Scientist: The target is an ESX-1 secretion-associated protein from Nocardiopsaceae: MSVWDLKPEQISGVLTTVSGHIGDEERTEGLSLHSKTLEDALDEANTAASSGPIGMALQSFSEHCFGLIGDMVDRGSSAVTGAGDATAHYVNGNLEMAAEAQSNAGTVAEG

The starting nanobody, numbered sequentially along its chain, is: QVQLAESGGGLVQPGGSLRLSCSASGGLFFLYIMGWYRQAPGKQRELVASIFLYLGGRTNYADSVKGRFTISRDNVEKRVYLEMNNLKPEDTAVYYCNARLGSREYWGQGTQVTVSS

Predicted complex (target, then binder):
Amino acid sequence: MSVWDLKPEQISGVLTTVSGHIGDEERTEGLSLHSKTLEDALDEANTAASSGPIGMALQSFSEHCFGLIGDMVDRGSSAVTGAGDATAHYVNGNLEMAAEAQSNAGTVAEG
Amino acid sequence: QVQLAESGGGLVQPGGSLRLSCSASGGLFFLYIMGWYRQAPGKQRELVASIFLYLGGRTNYADSVKGRFTISRDNVEKRVYLEMNNLKPEDTAVYYCNARLGSREYWGQGTQVTVSS
């Protein structure tokens, strides 16, 4: 498979989509938004219960859920960064090889 | 990737006060559990205070600092603070900011607090 079968713009589009599923500090989409919804619901449940034992159980459940969300965000963000870096190196390497090939072709034929 | 930077340490007399600050960058601030640990020479690192940046900002304190230290946060500036009042010589230590995101922990470089006449 040739290097030109990998299309950086398609890769960038996928990375943008995955980043949207993670979300951002504004909490308007993705896991950022869903974590806000969950947090609000847990806060409401704790307030409504007004109970020490139930409050402790809700805290334990919440710590578990937010731990999982944190892991997903950490791993997702790392994957996006890593793929972006790899794509950039791939593109730069291809540009260097193309420039070298063109330089060599320029000494042989001018059409 | 989370990066933490502490500031606010220094030399203070017994009974004095200091405020430590920790800025966090990377990741999503509202998902962290953040805290302060300290380590005195020849001793093990110990938790001083912690705060959940979710679920209403629940806090925990070591018994030795309850009533004297207060942990707080600023969600806009993405900072966590430790207000230390009525400082004692035994509070002398390097204070480290800590952040937990999921199963990973991140540490600052530490800031020295010295309580001495």
């Amino acid at each position: 498979m040739s290097v030109w079968d990998l299309k950086p713009e398609q890769i960038s589009g996928v990375l943008t989509t995955v980043s949207g599923h993670i979300g951002d500090e504004e909490r308007t989409e993705g896991l950022s938004l869903h974590s806000k919804t969950l947090e609000d619901a847990l806060d409401e449940a704790n307030t409504a219960a007004s109970s020490g034992p139930i409050g402790m159980a809700l805290q334990s459940f919440s710590e578990h859920c937010f731990g999982l969300i944190g892991d997903m965000v950490d791993r997702g963000s790392s994957a996006v960064t890593g793929a972006g870096d790899a794509t950039a190196h791939y593109v730069n390497g291809n540009l260097e090889m193309a420039a070298e090939a063109q330089s060599n072709a320029g000494t042989v034929a001018e059409g | 990737q989370v990066q933490l930077a502490e500031s606010g340490g220094g030399l203070v007399q017994p009974g004095g006060s200091l405020r430590l600050s920790c800025s966090a960058s990377g990741g999503l601030f509202f998902l962290y559990i953040m805290g302060w640990y300290r380590q005195a020479p020849g001793k093990q690192r110990e938790l001083v205070a912690s705060i959940f940046l979710y679920l209403g900002g629940r806090t925990n304190y070591a018994d030795s600092v309850k009533g004297r230290f207060t942990i707080s946060r600023d969600n806009v500036e993405k900072r966590v603070y430790l207000e230390m009042n009525n400082l004692k010589p035994e509070d002398t230590a390097v204070y480290y900011c800590n952040a937990r995101l999921g199963s990973r922990e991140y540490w600052g470089q530490g800031t020295q607090v010295t309580v001495s006449s």

All structures and binding effects discussed here are predicted rather than measured.

What does p.Tyr54Phe do in the binder's CDR2 loop?

Colleague: Predicted affinity decreases, so the starting design remains the incumbent. Both rings rest against the target's Phe66. The missing hydroxyl may matter, but the contacts don't show how.

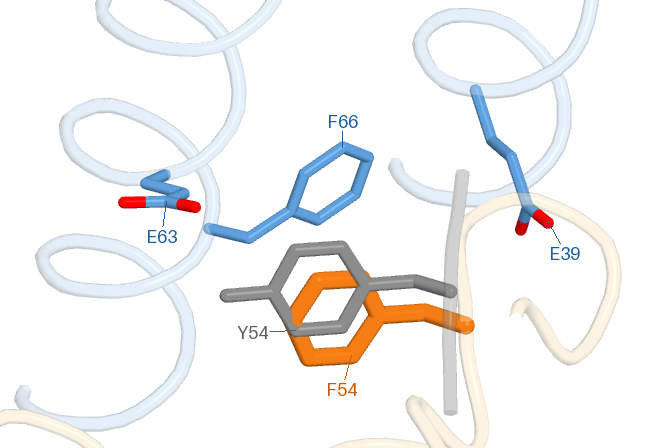
The p.Tyr54Phe replacement near target Glu39, Glu63 and Phe66, with the old side chain gray, the new one orange and target residues blue. These views use one predicted model apiece and draw its polar contacts as dashes; the text goes by what most predictions agree on, which may be fewer bonds.

Scientist: What about p.Glu105Asp, in CDR3?

Colleague: This mutant scores above the start and becomes the incumbent. Neither acidic side chain touches the target consistently. Binder Leu55 gains packing against target Glu63, but that is in another loop, so any benefit of the shorter side chain is presumably indirect.

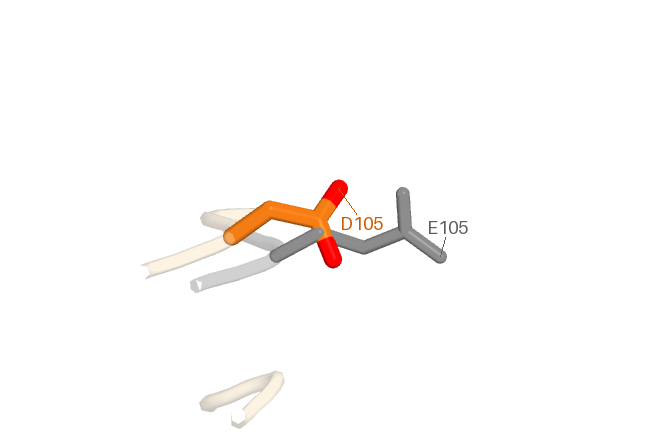
The p.Glu105Asp replacement, with no target residue close enough to draw.

Scientist: From there, how does p.Phe30Tyr/p.Asp105Asn fare, changing CDR1 and CDR3?

Colleague: Predicted affinity is far lower. Binder Phe30 lies against target Glu25, Arg27 and Ser32, whereas tyrosine keeps only Arg27. The binder shifts, and its Leu28 and Phe29 lose their hold on target Glu25. Position 105 still makes no lasting contact, which points toward the tyrosine, though this pair cannot separate the effects.

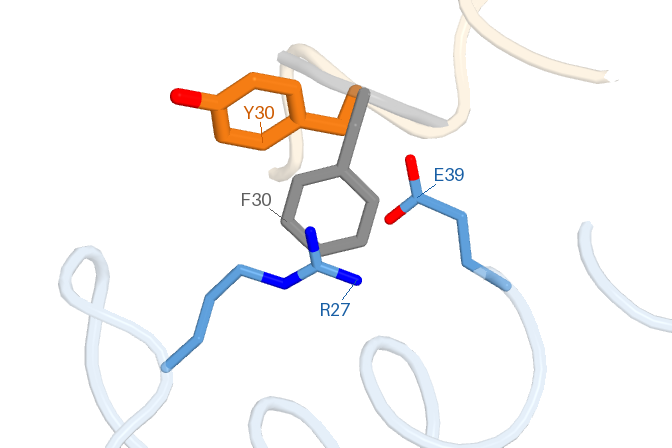
The p.Phe30Tyr replacement near target Arg27 and Glu39, with the old binder laid onto the new pose.

Scientist: And p.Phe30Glu/p.Leu31Gln, both in CDR1?

Colleague: That is expected to be a much weaker binder. It has no reliable placement on the target, so its contacts are unknown. In the incumbent, Leu31 sits on a hydrophobic patch formed by target Phe66, Ile69 and Val73. Glutamine may suit that patch poorly, while glutamate at 30 could repel target Glu25.

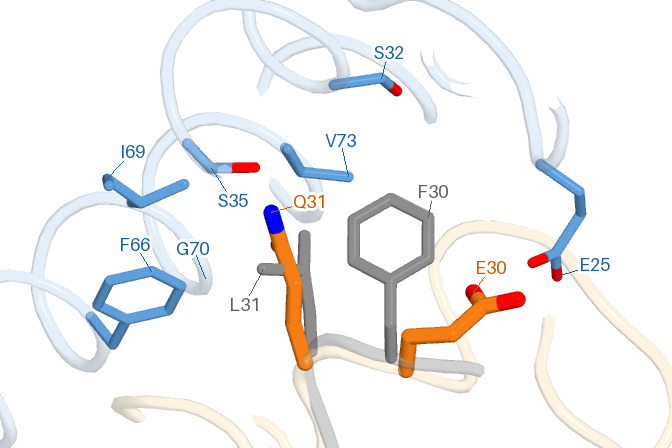
The p.Phe30Glu/p.Leu31Gln mutant laid onto the earlier pose, near target Glu25, Ser32, Phe66, Ile69 and Val73.

Scientist: What happens with p.Tyr54Lys/p.Leu101Arg, adding positive charge to CDR2 and CDR3?

Colleague: Predicted affinity decreases sharply. Lys54 retains contact with target Phe66 and adds Glu39. Where Leu101 touches target Gly70 and Asp74, arginine keeps Gly70 and forms salt bridges to Asp71 and Asp74. However, the binder moves, separating its Leu31 from target Ile69 and breaking its Leu55 backbone hydrogen bond to target Glu39. The new charge pairs apparently cannot compensate.

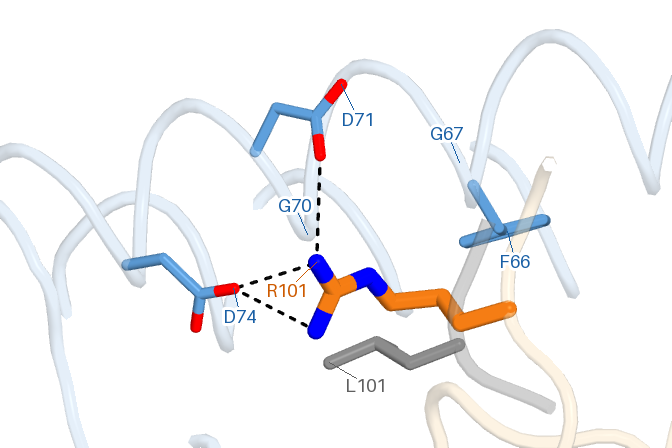
The p.Leu101Arg replacement near target Gly70, Asp71 and Asp74, with the old binder laid onto the new pose.

Scientist: How about p.Gly102His/p.Tyr106Gly, within CDR3?

Colleague: It scores far below the incumbent. Gly102 only grazes target Gly67, Gly70 and Asp71, and histidine settles against Gly67. Removing Tyr106 costs a hydrogen bond to target Asp74, and binder Ser103 loses its backbone bond to Asp71. Crowding against the helix, the lost bonds, or both could be responsible.

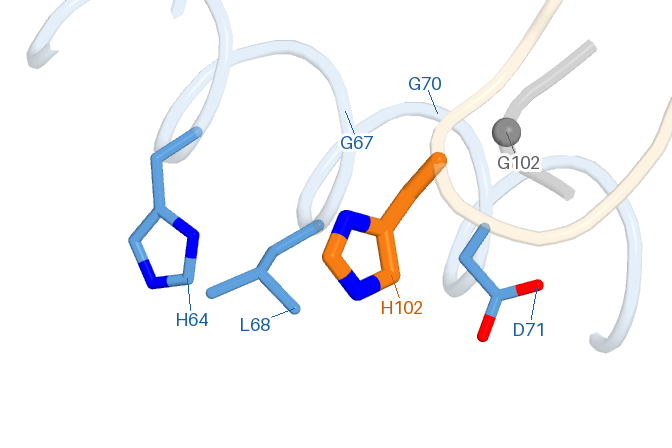
The p.Gly102His replacement beside target Gly67, Gly70 and Asp71.

Scientist: What comes of p.Leu28Gly/p.Leu55Arg, in CDR1 and CDR2?

Colleague: Predicted affinity is much lower, and the mutant's position is uncertain. The incumbent's Leu28 touches target Asp24, Glu25 and Val73, while its Leu55 lies against Glu39, Ser62, Glu63 and Phe66. Glycine removes one side chain and arginine makes the other long and charged, plausibly disrupting both packing sites.

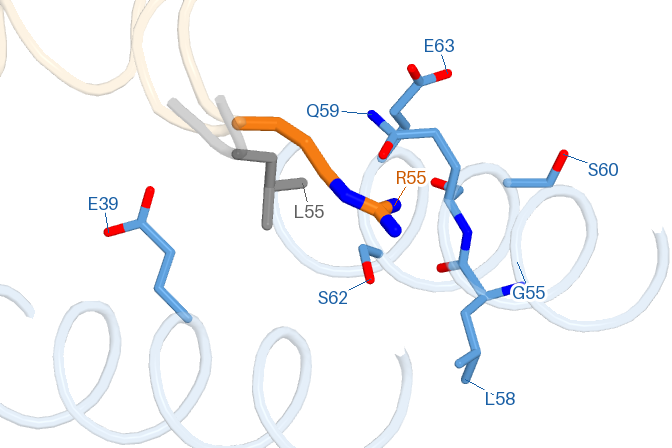
The p.Leu55Arg replacement laid onto the earlier pose, near target Glu39, Gln59, Ser62 and Glu63.

Scientist: And p.Phe30Ile alone?

Colleague: It is expected to be a weaker binder. Isoleucine keeps target Arg27 but loses Glu25 and Ser32, and binder Leu31 comes away from target Ile69. Hydrophobicity alone seems insufficient here; the flat phenyl ring probably spans this surface better than a shorter, branched chain.

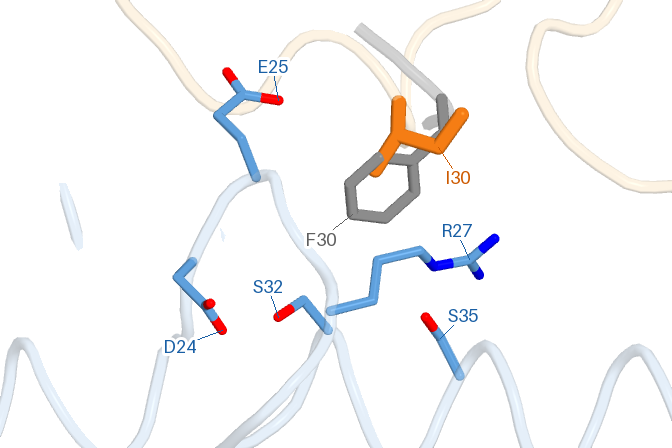
The p.Phe30Ile replacement near target Glu25, Arg27 and Ser32.

Scientist: What does p.Arg58Leu do in CDR2?

Colleague: Predicted affinity decreases greatly. Arginine's salt bridge with target Glu63 gives way to leucine packing against Gln59, and binder Leu55 loses touch with target Glu63 and Phe66. A long, positively charged side chain seems better suited to this polar, acidic stretch of helix.

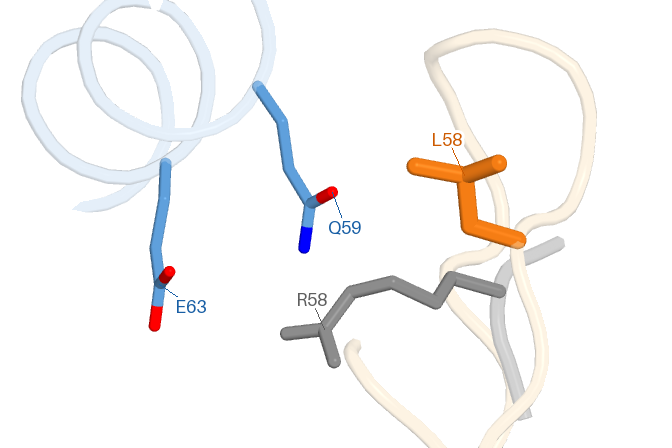
The p.Arg58Leu replacement beside target Gln59 and Glu63.

Scientist: How does the CDR1 pair p.Phe30Asp/p.Ile33Thr compare?

Colleague: It scores far below the incumbent, with no dependable binding arrangement. Ile33 has no steady contact to lose, whereas aspartate removes the Phe30 ring and could put negative charge near target Glu25. I suspect position 30, although threonine might also alter the loop.

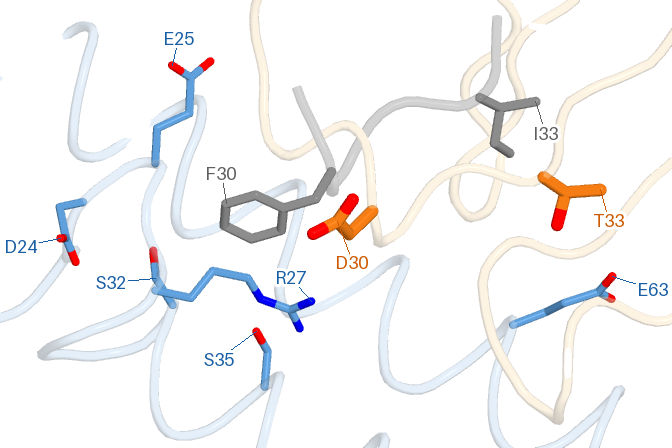
The p.Phe30Asp/p.Ile33Thr replacements with target Glu25, Arg27, Ser32 and Glu63.

Scientist: What about p.Leu31Trp/p.Tyr106Met, in CDR1 and CDR3?

Colleague: Predicted affinity is lower. Tryptophan keeps target Ile69 and Val73 and reaches the target's own Leu31, Ser32 and Ser35, but gives up Phe66. Binder Leu28 loses target Val73, and methionine lacks tyrosine's hydrogen bond to target Asp74. The larger ring's extra reach doesn't appear to repay these combined losses.

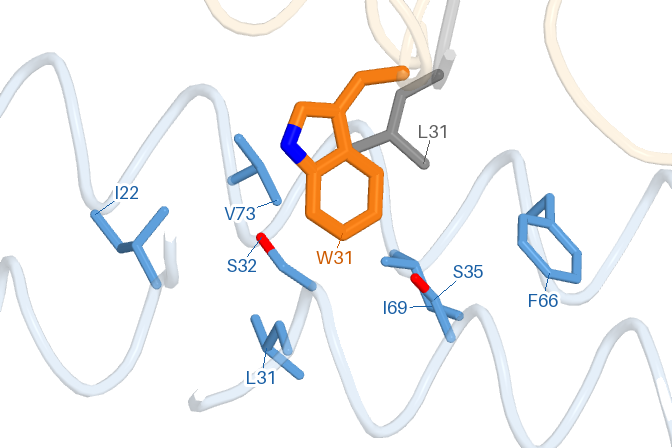
The binder's p.Leu31Trp replacement among target Leu31, Ser32, Ser35, Phe66, Ile69 and Val73.

Scientist: And p.Leu31Tyr/p.Gly102Thr, in the same loops?

Colleague: This is expected to be a far weaker binder, and it cannot be placed with confidence. Both replacements add bulk facing the same target helix, at 31 by Phe66, Ile69 and Val73, and at 102 by Gly67 and Gly70. Crowding is plausible, but there are no trustworthy new contacts to confirm it.

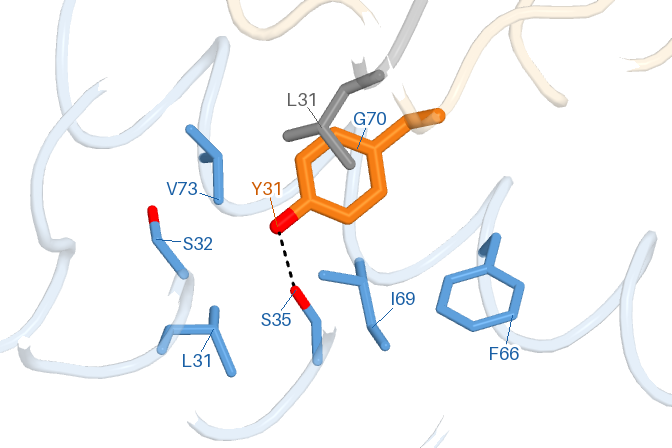
The p.Leu31Tyr replacement near target Phe66, Ile69 and Val73.

Scientist: What does p.Phe30Tyr do by itself?

Colleague: Predicted affinity decreases steeply. Tyrosine keeps target Glu25 and Arg27 and adds a hydrogen bond to the Glu25 backbone, but loses Ser32. Binder Phe29 also loses its backbone bond to Glu25, so the added hydroxyl seems to disturb the existing fit. This replacement alone could account for the earlier result with p.Phe30Tyr/p.Asp105Asn.

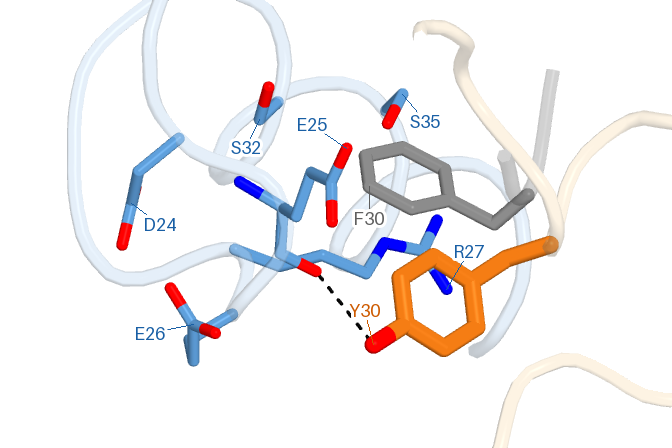
The p.Phe30Tyr replacement beside target Glu25, Arg27 and Ser32.

Scientist: And the same chemical change in CDR2, p.Phe52Tyr?

Colleague: Predicted affinity is essentially unchanged. Either ring lies against target Glu63, and the hydroxyl seems to be tolerated without adding anything. The incumbent still carries only p.Glu105Asp.

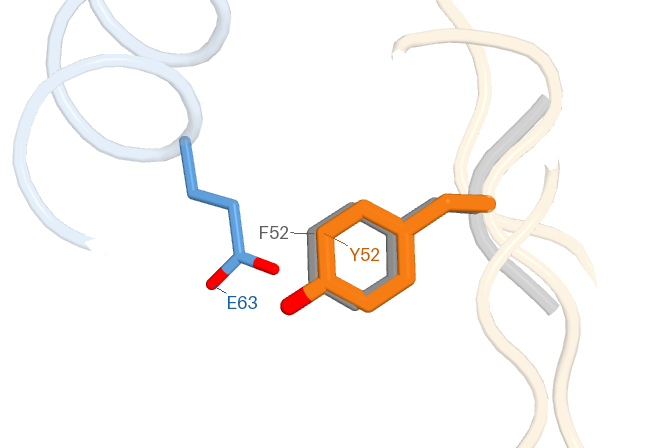
The p.Phe52Tyr replacement beside target Glu63.

Scientist: How does p.Leu28Phe/p.Leu53Asn fare, in CDR1 and CDR2?

Colleague: Predicted affinity increases, and both replacements join the incumbent. Phe28 keeps leucine's contacts with target Asp24, Glu25 and Val73 and extends to Ile22, Gly23 and Ser32. Asn53 brushes target Arg27 and Glu39, where leucine has no steady contact. Elsewhere, binder Ile33 gains target Glu63, while binder Leu31 loses Val73. The ring may better fill the space between the target's loop and helices, but neither replacement is tested alone.

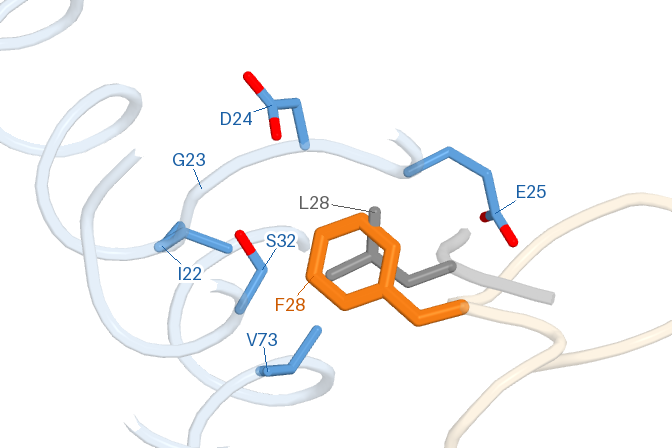
The p.Leu28Phe replacement among target Ile22, Gly23, Asp24, Glu25, Ser32 and Val73.

Scientist: What follows from p.Phe29Tyr/p.Arg104Leu, in CDR1 and CDR3?

Colleague: The mutant scores far below the new incumbent. Position 29 loses its backbone hydrogen bond to target Glu25. Arg104's salt bridges with target Asp71 and Asp74 disappear, leaving leucine resting against Asp74. A nonpolar side chain is probably a poor partner for those acids, though either change could contribute.

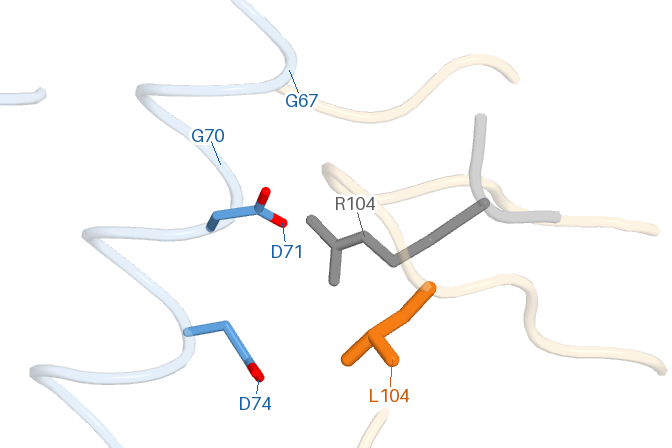
The p.Arg104Leu replacement near target Asp71 and Asp74.

Scientist: And p.Phe30Gln/p.Asn53Val, in CDR1 and CDR2?

Colleague: Predicted affinity is far lower, and no convincing pose emerges. The incumbent's Asn53 only skims the target, while its Phe30 covers target Glu25, Arg27 and Ser32. Losing the ring is the likelier cause, given the other mutants at 30, but valine's share is unknown.

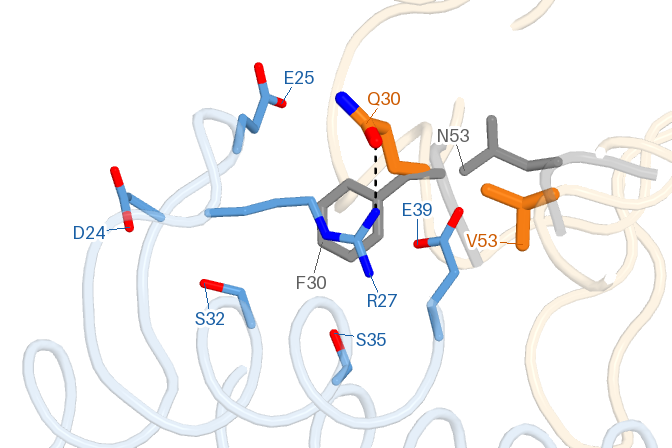
The p.Phe30Gln/p.Asn53Val replacements with target Glu25, Arg27, Ser32 and Glu39.

Scientist: What about p.Tyr54Phe/p.Arg58Asp, within CDR2?

Colleague: That is expected to be a weaker binder. Phe54 keeps target Glu39 and Phe66 but loses Ser62. In this incumbent, Arg58 hydrogen-bonds to target Gln59; aspartate merely touches it and brings negative charge toward an acidic surface. The result agrees with the earlier single replacements at both positions.

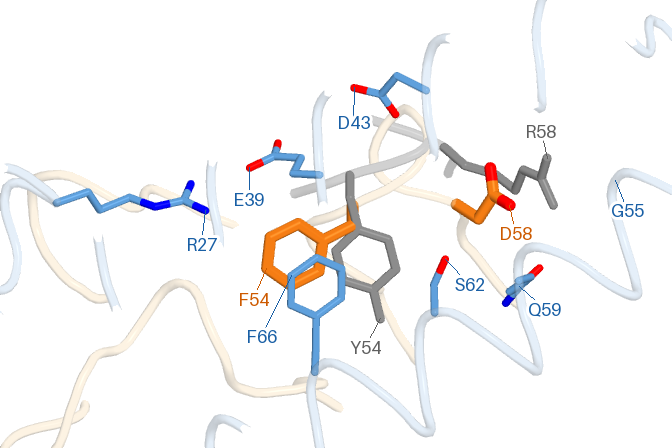
The p.Tyr54Phe/p.Arg58Asp replacements with target Glu39, Gln59, Ser62 and Phe66.

Scientist: How does p.Gly27Arg/p.Tyr54Thr compare, in CDR1 and CDR2?

Colleague: Predicted affinity is higher, making this the incumbent. Gly27 scarcely reaches target Glu25, whereas arginine hydrogen-bonds to Ser77. Thr54 keeps target Glu39 and Phe66, adds Leu42, and hydrogen-bonds to Ser62, which tyrosine only touches. The backbone bond to target Glu25 passes from binder Phe29 to Phe28. Threonine may place a hydroxyl more usefully while still packing, but the gain could come from either replacement.

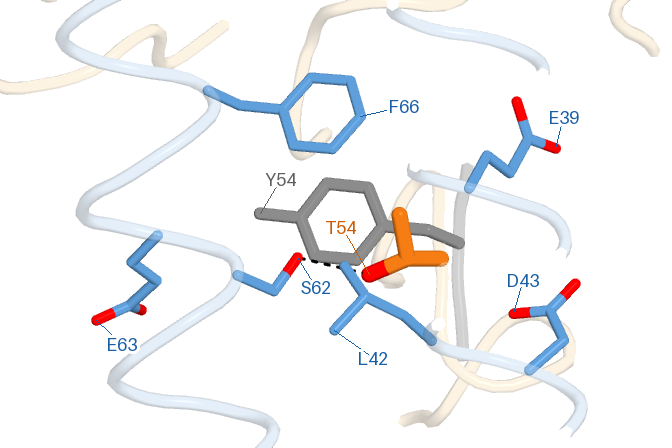
The p.Tyr54Thr replacement among target Glu39, Leu42, Ser62 and Phe66.

Scientist: Which design is best overall?

Colleague: The one carrying p.Gly27Arg/p.Leu28Phe/p.Leu53Asn/p.Tyr54Thr/p.Glu105Asp. It is expected to be a much stronger binder than the start, and its interface is modelled with confidence. Its sequence is: QVQLAESGGGLVQPGGSLRLSCSASGRFFFLYIMGWYRQAPGKQRELVASIFNTLGGRTNYADSVKGRFTISRDNVEKRVYLEMNNLKPEDTAVYYCNARLGSRDYWGQGTQVTVSS

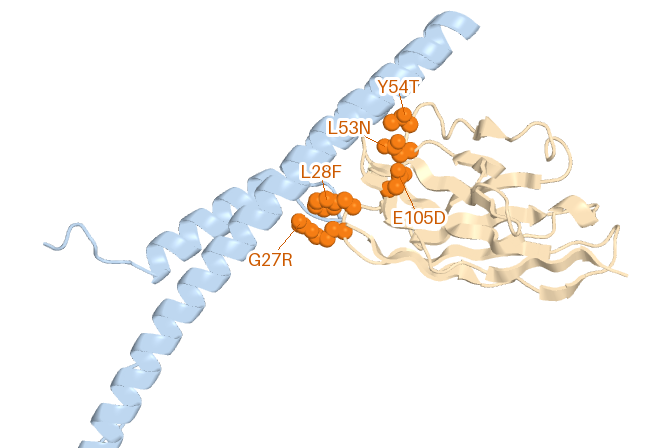
The final complex, with the target pale blue, the binder pale orange and side chains that differ from the start as orange spheres.

Scientist: So what does this target want from a binder?

Colleague: The predictions favor hydrophobic packing supported by arginines. In CDR1, that means Phe30 against target Glu25, Arg27 and Ser32, Phe28 between target Ile22 and Val73, and Leu31 on target Phe66 and Ile69, with Arg27 reaching target Ser77. The evidence is firmest for Phe30, since the others change only in pairs.

In CDR2, they favor a hydroxyl-bearing side chain at 54, near target Ser62 and Phe66, and arginine at 58, which ends up hydrogen-bonded to target Asn46 and Gln59. Binder Leu55 lies against target Leu42 and Leu58, and position 52 accepts phenylalanine or tyrosine.

In CDR3, the favored design keeps Leu101 against target Phe66 and Gly70, and Arg104 paired with target Asp71 and Asp74. Aspartate is preferred at 105, without a direct contact to explain it.

The predictions argue against replacing binder Phe30, even with tyrosine, or giving up Arg58. Paired mutants also caution against polar or bulky residues at 31, added bulk at 102, and removing Arg104 or Tyr106. A new hydrogen bond or salt bridge is not enough to raise predicted affinity unless the surrounding fit also holds up.